Mutating a nanobody against a DUF4325 domain-containing protein

The target is a DUF4325 domain-containing protein from Fusobacteriaceae, or possibly one domain of it.

Target sequence: MTIKIINFIEHGPEVLFNKISENLKKKKNIILDFHSLESLNYGFLEESIGKLLDSYTFEALQFKITFKNVDVGIKEMLAKIIKEKSL

Starting nanobody (VHH) sequence: EVQLVESGGGVVQPGGSLRLSCAASGFPLRFLVMYWYRQAAGIERELIASIDFAGSTGYVDSVKGRFTISRDNSENTMYLQMNSLRAEDTGLYYCAADLIFAGVNLGFYWGQGTLVTVSS

Backbone model:
């Protein structure tokens, strides 16, 4: 299942979170495609992808989700979110 | 931030043993892929052992059967048990860690190194 993040920007982080969660409950592998995004609001990432770590372990997500086309600025935000949520 | 500190290096005779430790701070070790590298004088740093978050290990041929990588997540520490040491094992030993999530390297971290000298 490929989810293009740019298609969820105007719908909000909760819609993206729910879409990812639906596919995880179906035990599907998910590709999160950041194509065309050089930057992204930190709060958007925190409330969509970061929120998954409230319900799923790092290990459970590690091989079910694959990021593609992630710009360096977005990588830095994801790293911060993952470190904060893993404390 | 993730910080790695090696210890346990020293001088040992050929055939001897040493146990290296790598203490991690700033992030839980259980979420990292951990490595040992070594660097002999005049040579590039080389990967010698790895352990992933599931405990699966890998070694280069030159250390297989002699070196054992392990981790203790409750102590936030990785180890390298080195047995049957040889003169060619002399060098600086570095621990390293990969934060890999969802197929993306989100950070790579190095320790400062601990010296192992194998000499008569």
């Amino acid at each position: 299942m490929t989810i293009k993040i740019i298609n969820f920007i105007e719908h909000g982080p909760e819609v993206l979170f729910n879409k990812i969660s639906e596919n995880l409950k179906k035990k599907k592998n998910i590709i999160l495609d950041f194509h065309s995004l050089e930057s992204l609001n930190y709060g958007f990432l925190e409330e969509s992808i970061g929120k998954l770590l409230d319900s799923y372990t790092f290990e459970a997500l590690q091989f079910k989700i694959t990021f593609k086309n992630v710009d360096v600025g977005i990588k830095e935000m994801l790293a911060k979110i993952i470190k904060e949520k893993s404390l | 931030e993730v910080q790695l500190v090696e210890s346990g290096g020293g001088v040992v005779q050929p055939g001897g043993s040493l146990r290296l430790s790598c203490a991690a701070s700033g992030f839980p070790l259980r979420f990292l892929v951990m490595y040992w590298y070594r660097q002999a004088a005049g040579i590039e740093r080389e990967l010698i052992a790895s352990i992933d978050f599931a405990g699966s290990t890998g070694y280069v041929d030159s250390v297989k059967g002699r070196f054992t990588i392990s981790r203790d997540n409750s102590e936030n520490t990785m180890y390298l048990q080195m047995n049957s040491l040889r003169a060619e094992d002399t060098g600086l030993y570095y621990c390293a860690a990969d934060l890999i999530f969802a197929g993306v390297n989100l950070g790579f971290y190095w320790g400062q190194g601990t010296l192992v000298t194998v000499s008569s």

The site on the target comprises helical residues (F58, E59, L61, Q62, K75, E76, L78, A79, I82 and K83), a strand (I65, T66 and F67) and the terminal loop (S86 and L87). Numbering is sequential along each chain and follows no antibody scheme. Nothing here has been assayed, and all structures and binding effects are predictions. Each step mutates the best binder so far, called the incumbent.

Step 1. F27->Y + F101->V alters two binder loops. F27, in CDR1, rests against target K83 and S86, while F101, in CDR3, sits among target F58, L61, F67 and I82. The pair is evaluated for its effect on binding, and the prediction is strongly unfavorable. The variant cannot be placed reliably on the target. Valine may be too small for that hydrophobic pocket, but the mutations are not separated. The starting design remains the incumbent.

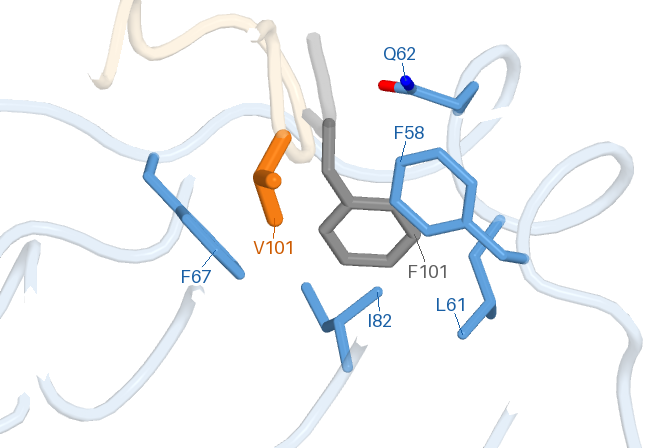
F101->V is shown with the old side chain in gray, the new one in orange, and target F58, L61, Q62, F67 and I82 in blue. Only one of the repeated predictions is pictured each time, with dashes for its possible hydrogen bonds; the discussion ignores those that don't recur across predictions.

Step 2. L99->D replaces a CDR3 leucine that lies against target F58. In the prediction, the mutant looks like a long step backward, and it is dropped. Its binding geometry is uncertain. A likely cause is the cost of stripping water from a carboxylate beside an aromatic ring.

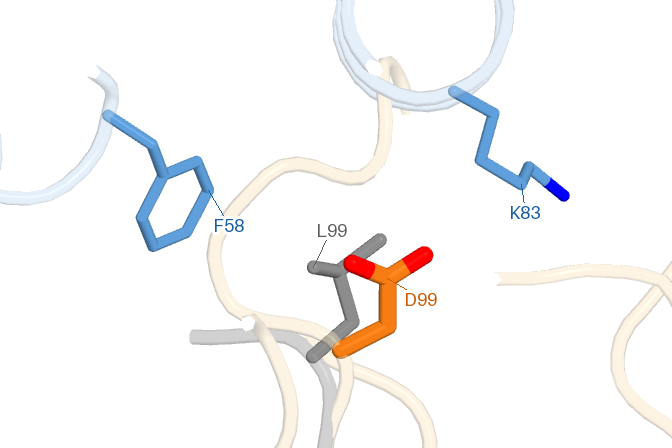
L99->D is laid onto the earlier design's pose, beside target F58 and K83.

Step 3. V104->W enlarges a CDR3 residue that touches target F67 and K75. Against the target, this makes for a much worse predicted binder, so valine stays. No dependable model of the complex emerges, perhaps because the indole ring is too bulky for the space.

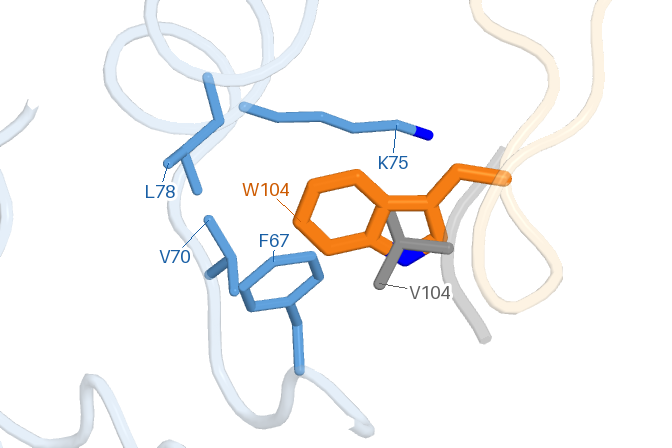
V104->W is shown with target F67, V70, K75 and L78.

Step 4. A102->W changes a CDR3 alanine that lies along target I65, T66 and F67, its backbone hydrogen-bonded to target Q62 and to the F67 backbone. After the mutation, the binder is expected to hold on more loosely than the incumbent does, and alanine is retained. The variant's placement is unresolved. Backbone pairing draws two chains close, probably leaving little room for tryptophan.

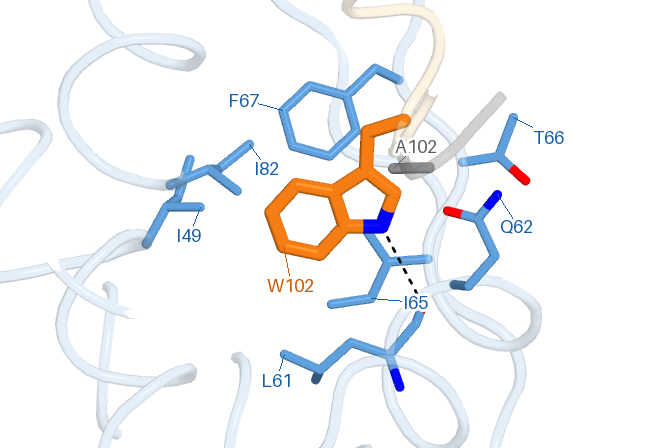
A102->W is shown among target residues including Q62, I65, T66 and F67.

Step 5. V104->Q puts an amide where valine meets target F67 and K75. Of the incumbent and the variant, neither is predicted to be clearly the better binder, so the incumbent stands. Glutamine touches target F67 and V70 and hydrogen-bonds to the F67 backbone. These gains may only repay the lost K75 contact and the cost of desolvating the amide.

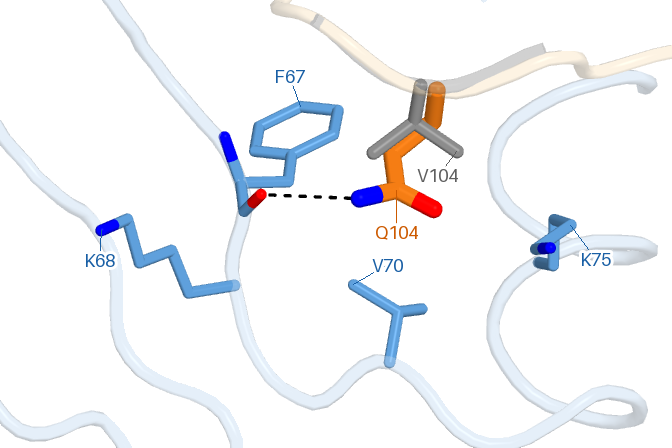
V104->Q is shown with target F67, K68, V70 and K75.

Step 6. I100->Y alters a CDR3 residue whose backbone hydrogen-bonds to target Q62. Its effect on binding is computed, and the call is neutral. Tyrosine keeps the same bond, which plausibly depends little on the side chain. The incumbent is unchanged.

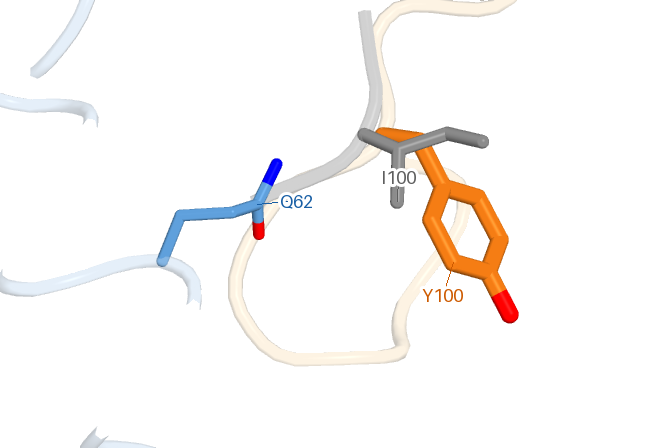
I100->Y is shown beside target Q62.

Step 7. N105->S shortens a CDR3 residue that only grazes target K75. As modelled, the mutant looks like an improvement, and it becomes the incumbent. Serine is just as marginally in touch with K75, so the contacts do not explain the gain.

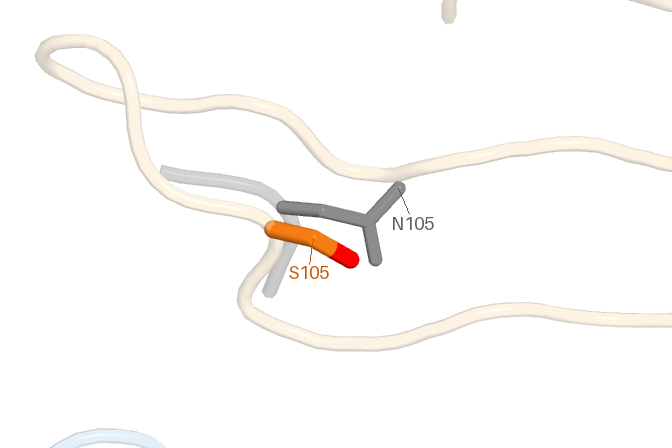
N105->S is shown with no target residue near enough to draw.

Step 8. F53->R + I100->Y pairs a CDR2 mutation with one in CDR3. Binder F53 brushes target Q62, and I100 bonds to it through the backbone. The pair makes for a better predicted binder, and both mutations are carried forward. R53 lies against target F58 and hydrogen-bonds to Q62, while Y100 only skims those two. Binder L99 gains contact with target A79, and binder L106 with target F67. Meanwhile binder F27 leaves target S86, and binder R30 and F31 lose their salt bridge and packing, respectively, with target E59. Arginine's long, polar reach may be what helps, but it is not tested alone.

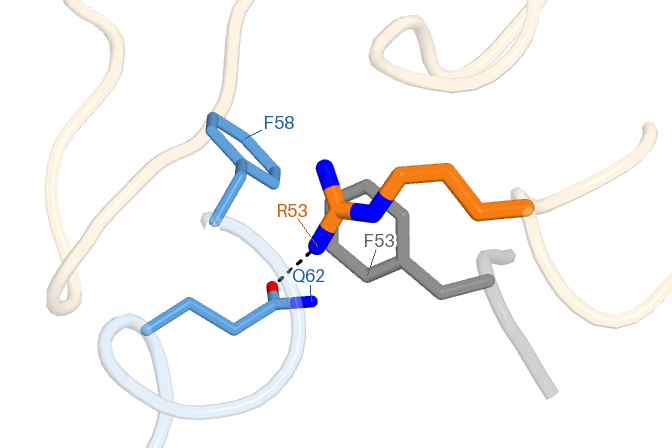
F53->R is shown with target F58 and Q62.

Step 9. F101->Y + V104->Y places two tyrosines in CDR3. Binder F101 is now surrounded by target F58, L61, Q62, F67 and I82, and binder V104 touches F67. After these mutations, the binder is predicted to hold on far more loosely than the incumbent does, and both are discarded. No trustworthy arrangement is found. A buried hydroxyl at 101, crowding at 104, or both could be responsible.

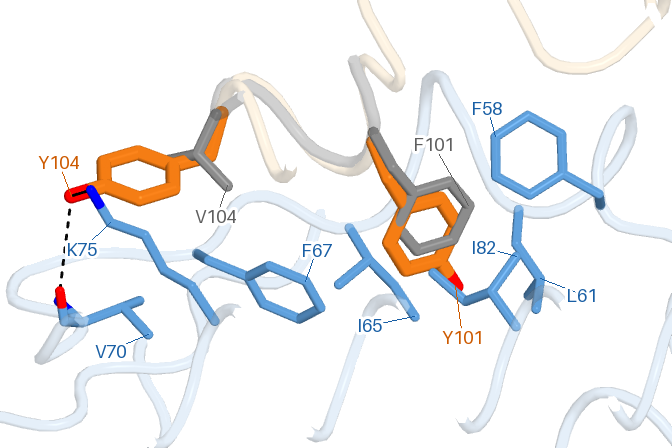
F101->Y + V104->Y is shown with target F58, L61, I65, F67, V70, K75 and I82.

Step 10. F101->L exchanges the ring among target F58, L61, Q62, F67 and I82 for a branched aliphatic group. Of the two designs, the better predicted binder is the incumbent, by a wide margin. The variant has no well-defined position on the target. Hydrophobicity alone seems insufficient for this pocket, which probably needs the volume and flat face of the ring.

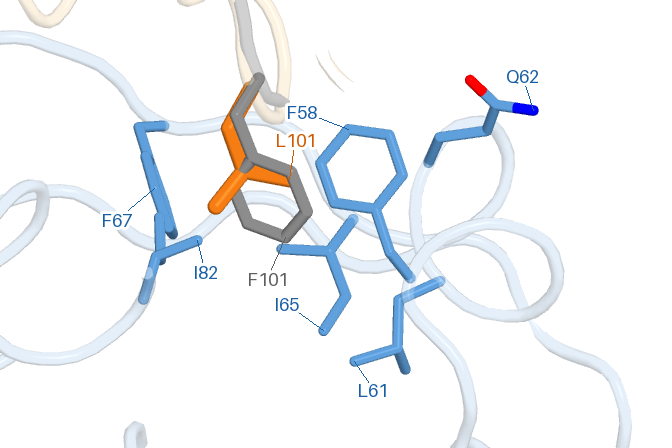
F101->L is shown with target F58, L61, Q62, I65, F67 and I82.

Step 11. F31->R replaces a CDR1 ring that contacts target F58 and S86. The mutation is evaluated for binding, and the predicted effect is favorable, giving a new incumbent. R31 lies against target F58 and E59, forms a salt bridge with E59 and hydrogen-bonds to the backbone of target L87. Binder R30 regains its bridge to E59, and target K83 acquires a bridge to binder E1 and contact with binder L99, although binder R53 leaves F58. Arginine likely suits this spot because its hydrocarbon stem covers the ring while its charged tip reaches polar partners.

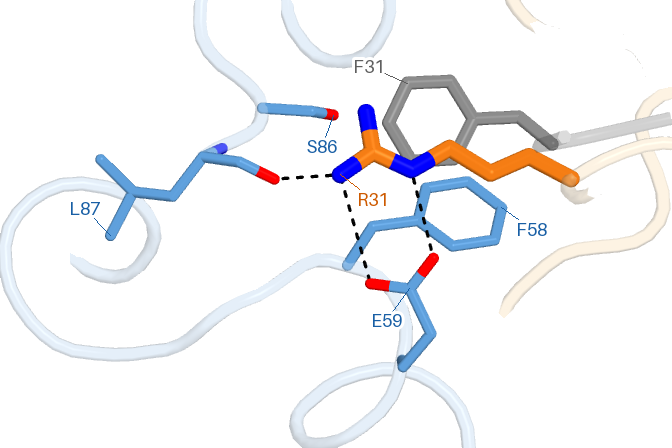
F31->R is shown with target F58, E59, S86 and L87.

Step 12. S105->D introduces a negative charge where serine grazes target K75. By prediction, the mutant looks like a step backward, so serine stays. Aspartate remains at the fringe of K75 without forming a salt bridge, while binder V104 gains contact with that lysine. The contacts leave the loss unexplained, but a nearby opposite charge is evidently no guarantee of a gain.

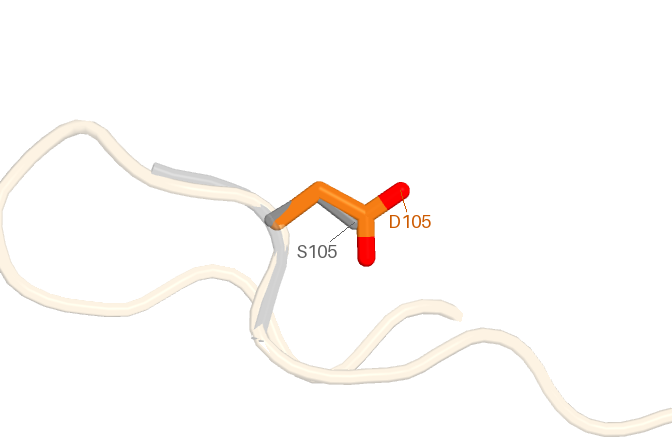
S105->D is shown with no target residue within drawing distance.

Step 13. L106->Y changes a CDR3 leucine nestled among target F67, K75, L78 and A79. Against the target, it makes for a far worse binder in the model and is set aside. The bound geometry is indeterminate. A longer, rigid ring with a polar tip probably fits poorly in this largely nonpolar space beside the helix.

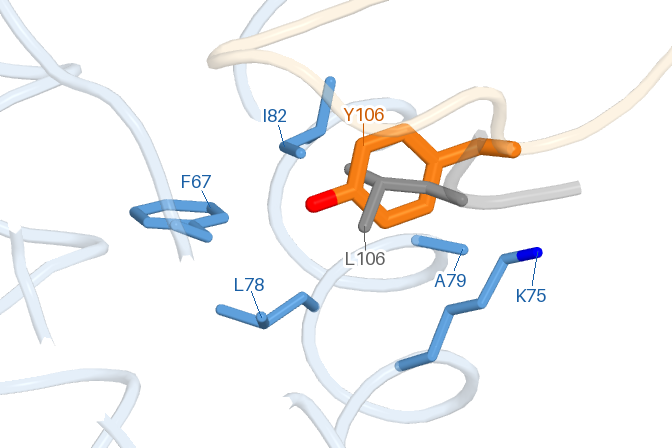
L106->Y is shown with target F67, K75, L78, A79 and I82.

Step 14. V104->I adds one carbon to a side chain touching target F67. After the mutation, the binder is expected to hold on about as tightly as the incumbent, which keeps its place. Isoleucine reaches target V70 and K75 as well as F67. Elsewhere, gains such as binder P28 on target L87 accompany losses such as binder L106 on target K75, so the changes may cancel.

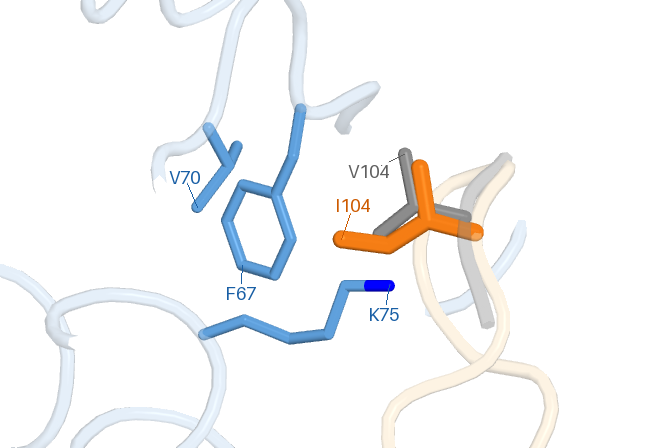
V104->I is shown with target F67, V70 and K75.

Step 15. G107->A adds a methyl group at a CDR3 position with no persistent target contact. Of the incumbent and the variant, the better predicted binder is the variant, which takes over. Alanine lightly brushes target A79, and binder V104 gains contact with target K75. With so little new surface involved, the benefit may come from restricting a flexible glycine backbone.

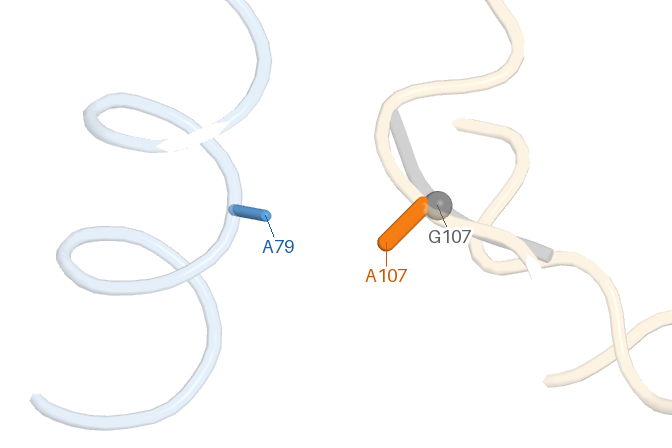
G107->A is shown beside target A79.

Step 16. R31->A truncates the arginine that touches target F58 and S86, bridges to E59 and bonds to the L87 backbone. Its effect on binding is computed, and the call is strongly unfavorable, so arginine stays. Alanine keeps only the F58 contact, and binder L99 parts from target K83. This supports the inference that arginine's reach and polar interactions matter here.

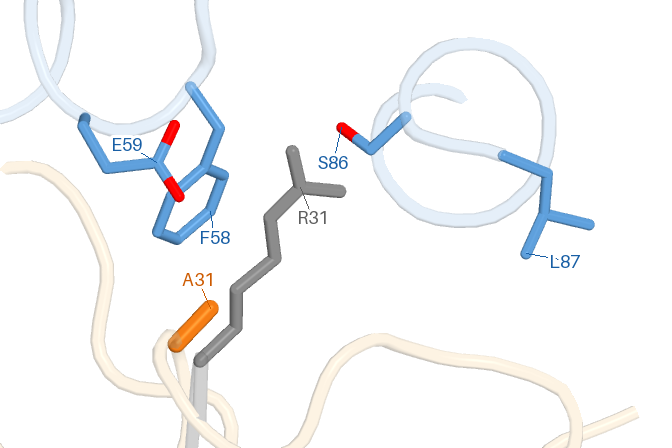
R31->A is shown with target F58, E59, S86 and L87.

Step 17. S105->M puts a long nonpolar side chain where serine skims target K75. The modelled mutant looks like a setback and is not kept. Methionine still scarcely meets K75, and binder E1 loses its salt bridge to target K83. Serine has fared better than asparagine, aspartate and methionine, which suggests a preference for small size, although the local contacts show no cause.

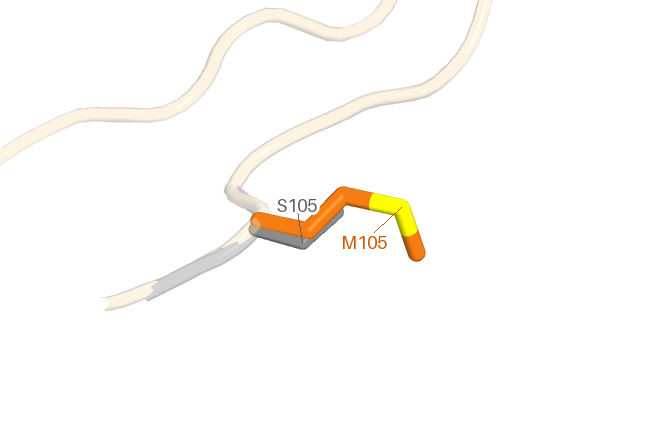
S105->M is shown with no target residue close enough to include.

Step 18. F101->Y adds a hydroxyl to the ring enclosed by target F58, L61, Q62, F67 and I82. After this mutation, the binder is predicted to hold on more loosely than the incumbent does, and phenylalanine stays. Tyrosine hydrogen-bonds to the backbones of target F58 and Q62 but gives up L61 and F67. Binder R30 also loses its bridge to target E59, and binder R31 its bond to target L87. Satisfying the hydroxyl appears to cost more than the new bonds return.

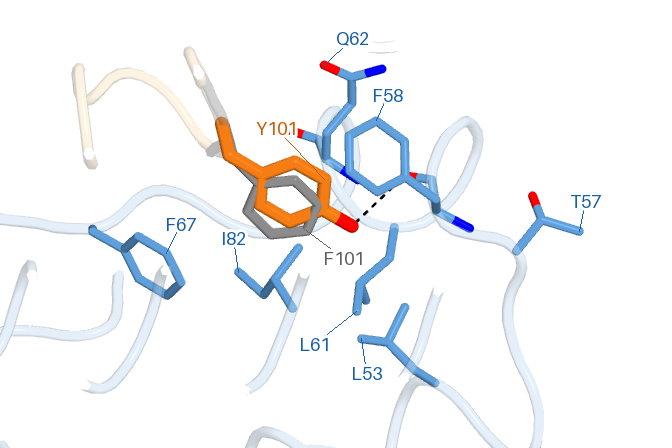
F101->Y is shown among target residues including F58, L61, Q62, F67 and I82.

Step 19. Y109->Q replaces a CDR3 tyrosine that hydrogen-bonds to target K83. The mutation makes for a much worse predicted binder and is rejected. Glutamine has no lasting contact with the target, and binder F27 comes away from target F58. Although glutamine can form hydrogen bonds, it probably lacks the reach and rigidity needed here.

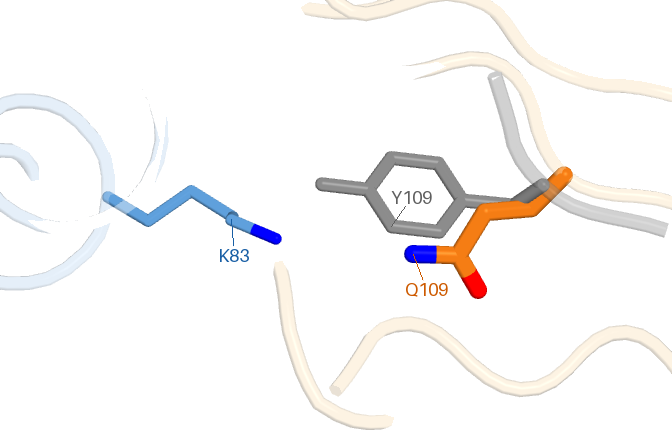
Y109->Q is shown beside target K83.

The best design overall carries F31->R + F53->R + I100->Y + N105->S + G107->A. It is predicted to bind far better than the starting design, and its interface is modelled with confidence.

Final sequence: EVQLVESGGGVVQPGGSLRLSCAASGFPLRRLVMYWYRQAAGIERELIASIDRAGSTGYVDSVKGRFTISRDNSENTMYLQMNSLRAEDTGLYYCAADLYFAGVSLAFYWGQGTLVTVSS

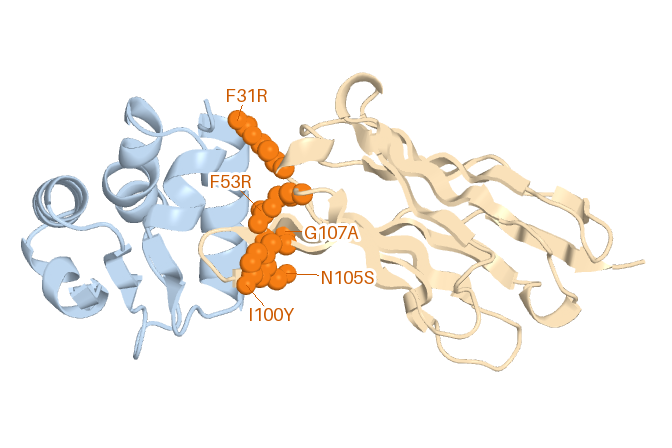
The final complex is shown with the target in pale blue, the binder in pale orange, and the side chains that differ from the start as orange spheres.

Against this target, the predictions favor a closely fitted hydrophobic center supplied by CDR3. Binder position 101 does best as phenylalanine, in the pocket formed by target F58, L61, F67 and I82. Leucines at binder 99 and 106 cover the neighboring helical surfaces, and a small residue at 102 suits backbone pairing with the target strand. Binder position 104 accepts medium-sized valine, isoleucine or glutamine about equally.

Around that center, the predictions favor long side chains that reach polar partners: arginine at binder 31 for target E59 and the L87 backbone, and tyrosine at binder 109 for target K83. Binder R30 and E1 add salt bridges to E59 and K83, respectively. Binder R53 bonds to target Q62, though its benefit is seen only together with Y100. At the edge of the interface, serine is preferred at binder 105 and alanine at 107.

The changes to avoid in the binder, according to the predictions, are a negative charge at 99, a smaller or hydroxylated side chain at 101, bulky aromatic rings at 102, 104 or 106, larger residues at 105, and shorter ones at 31 or 109.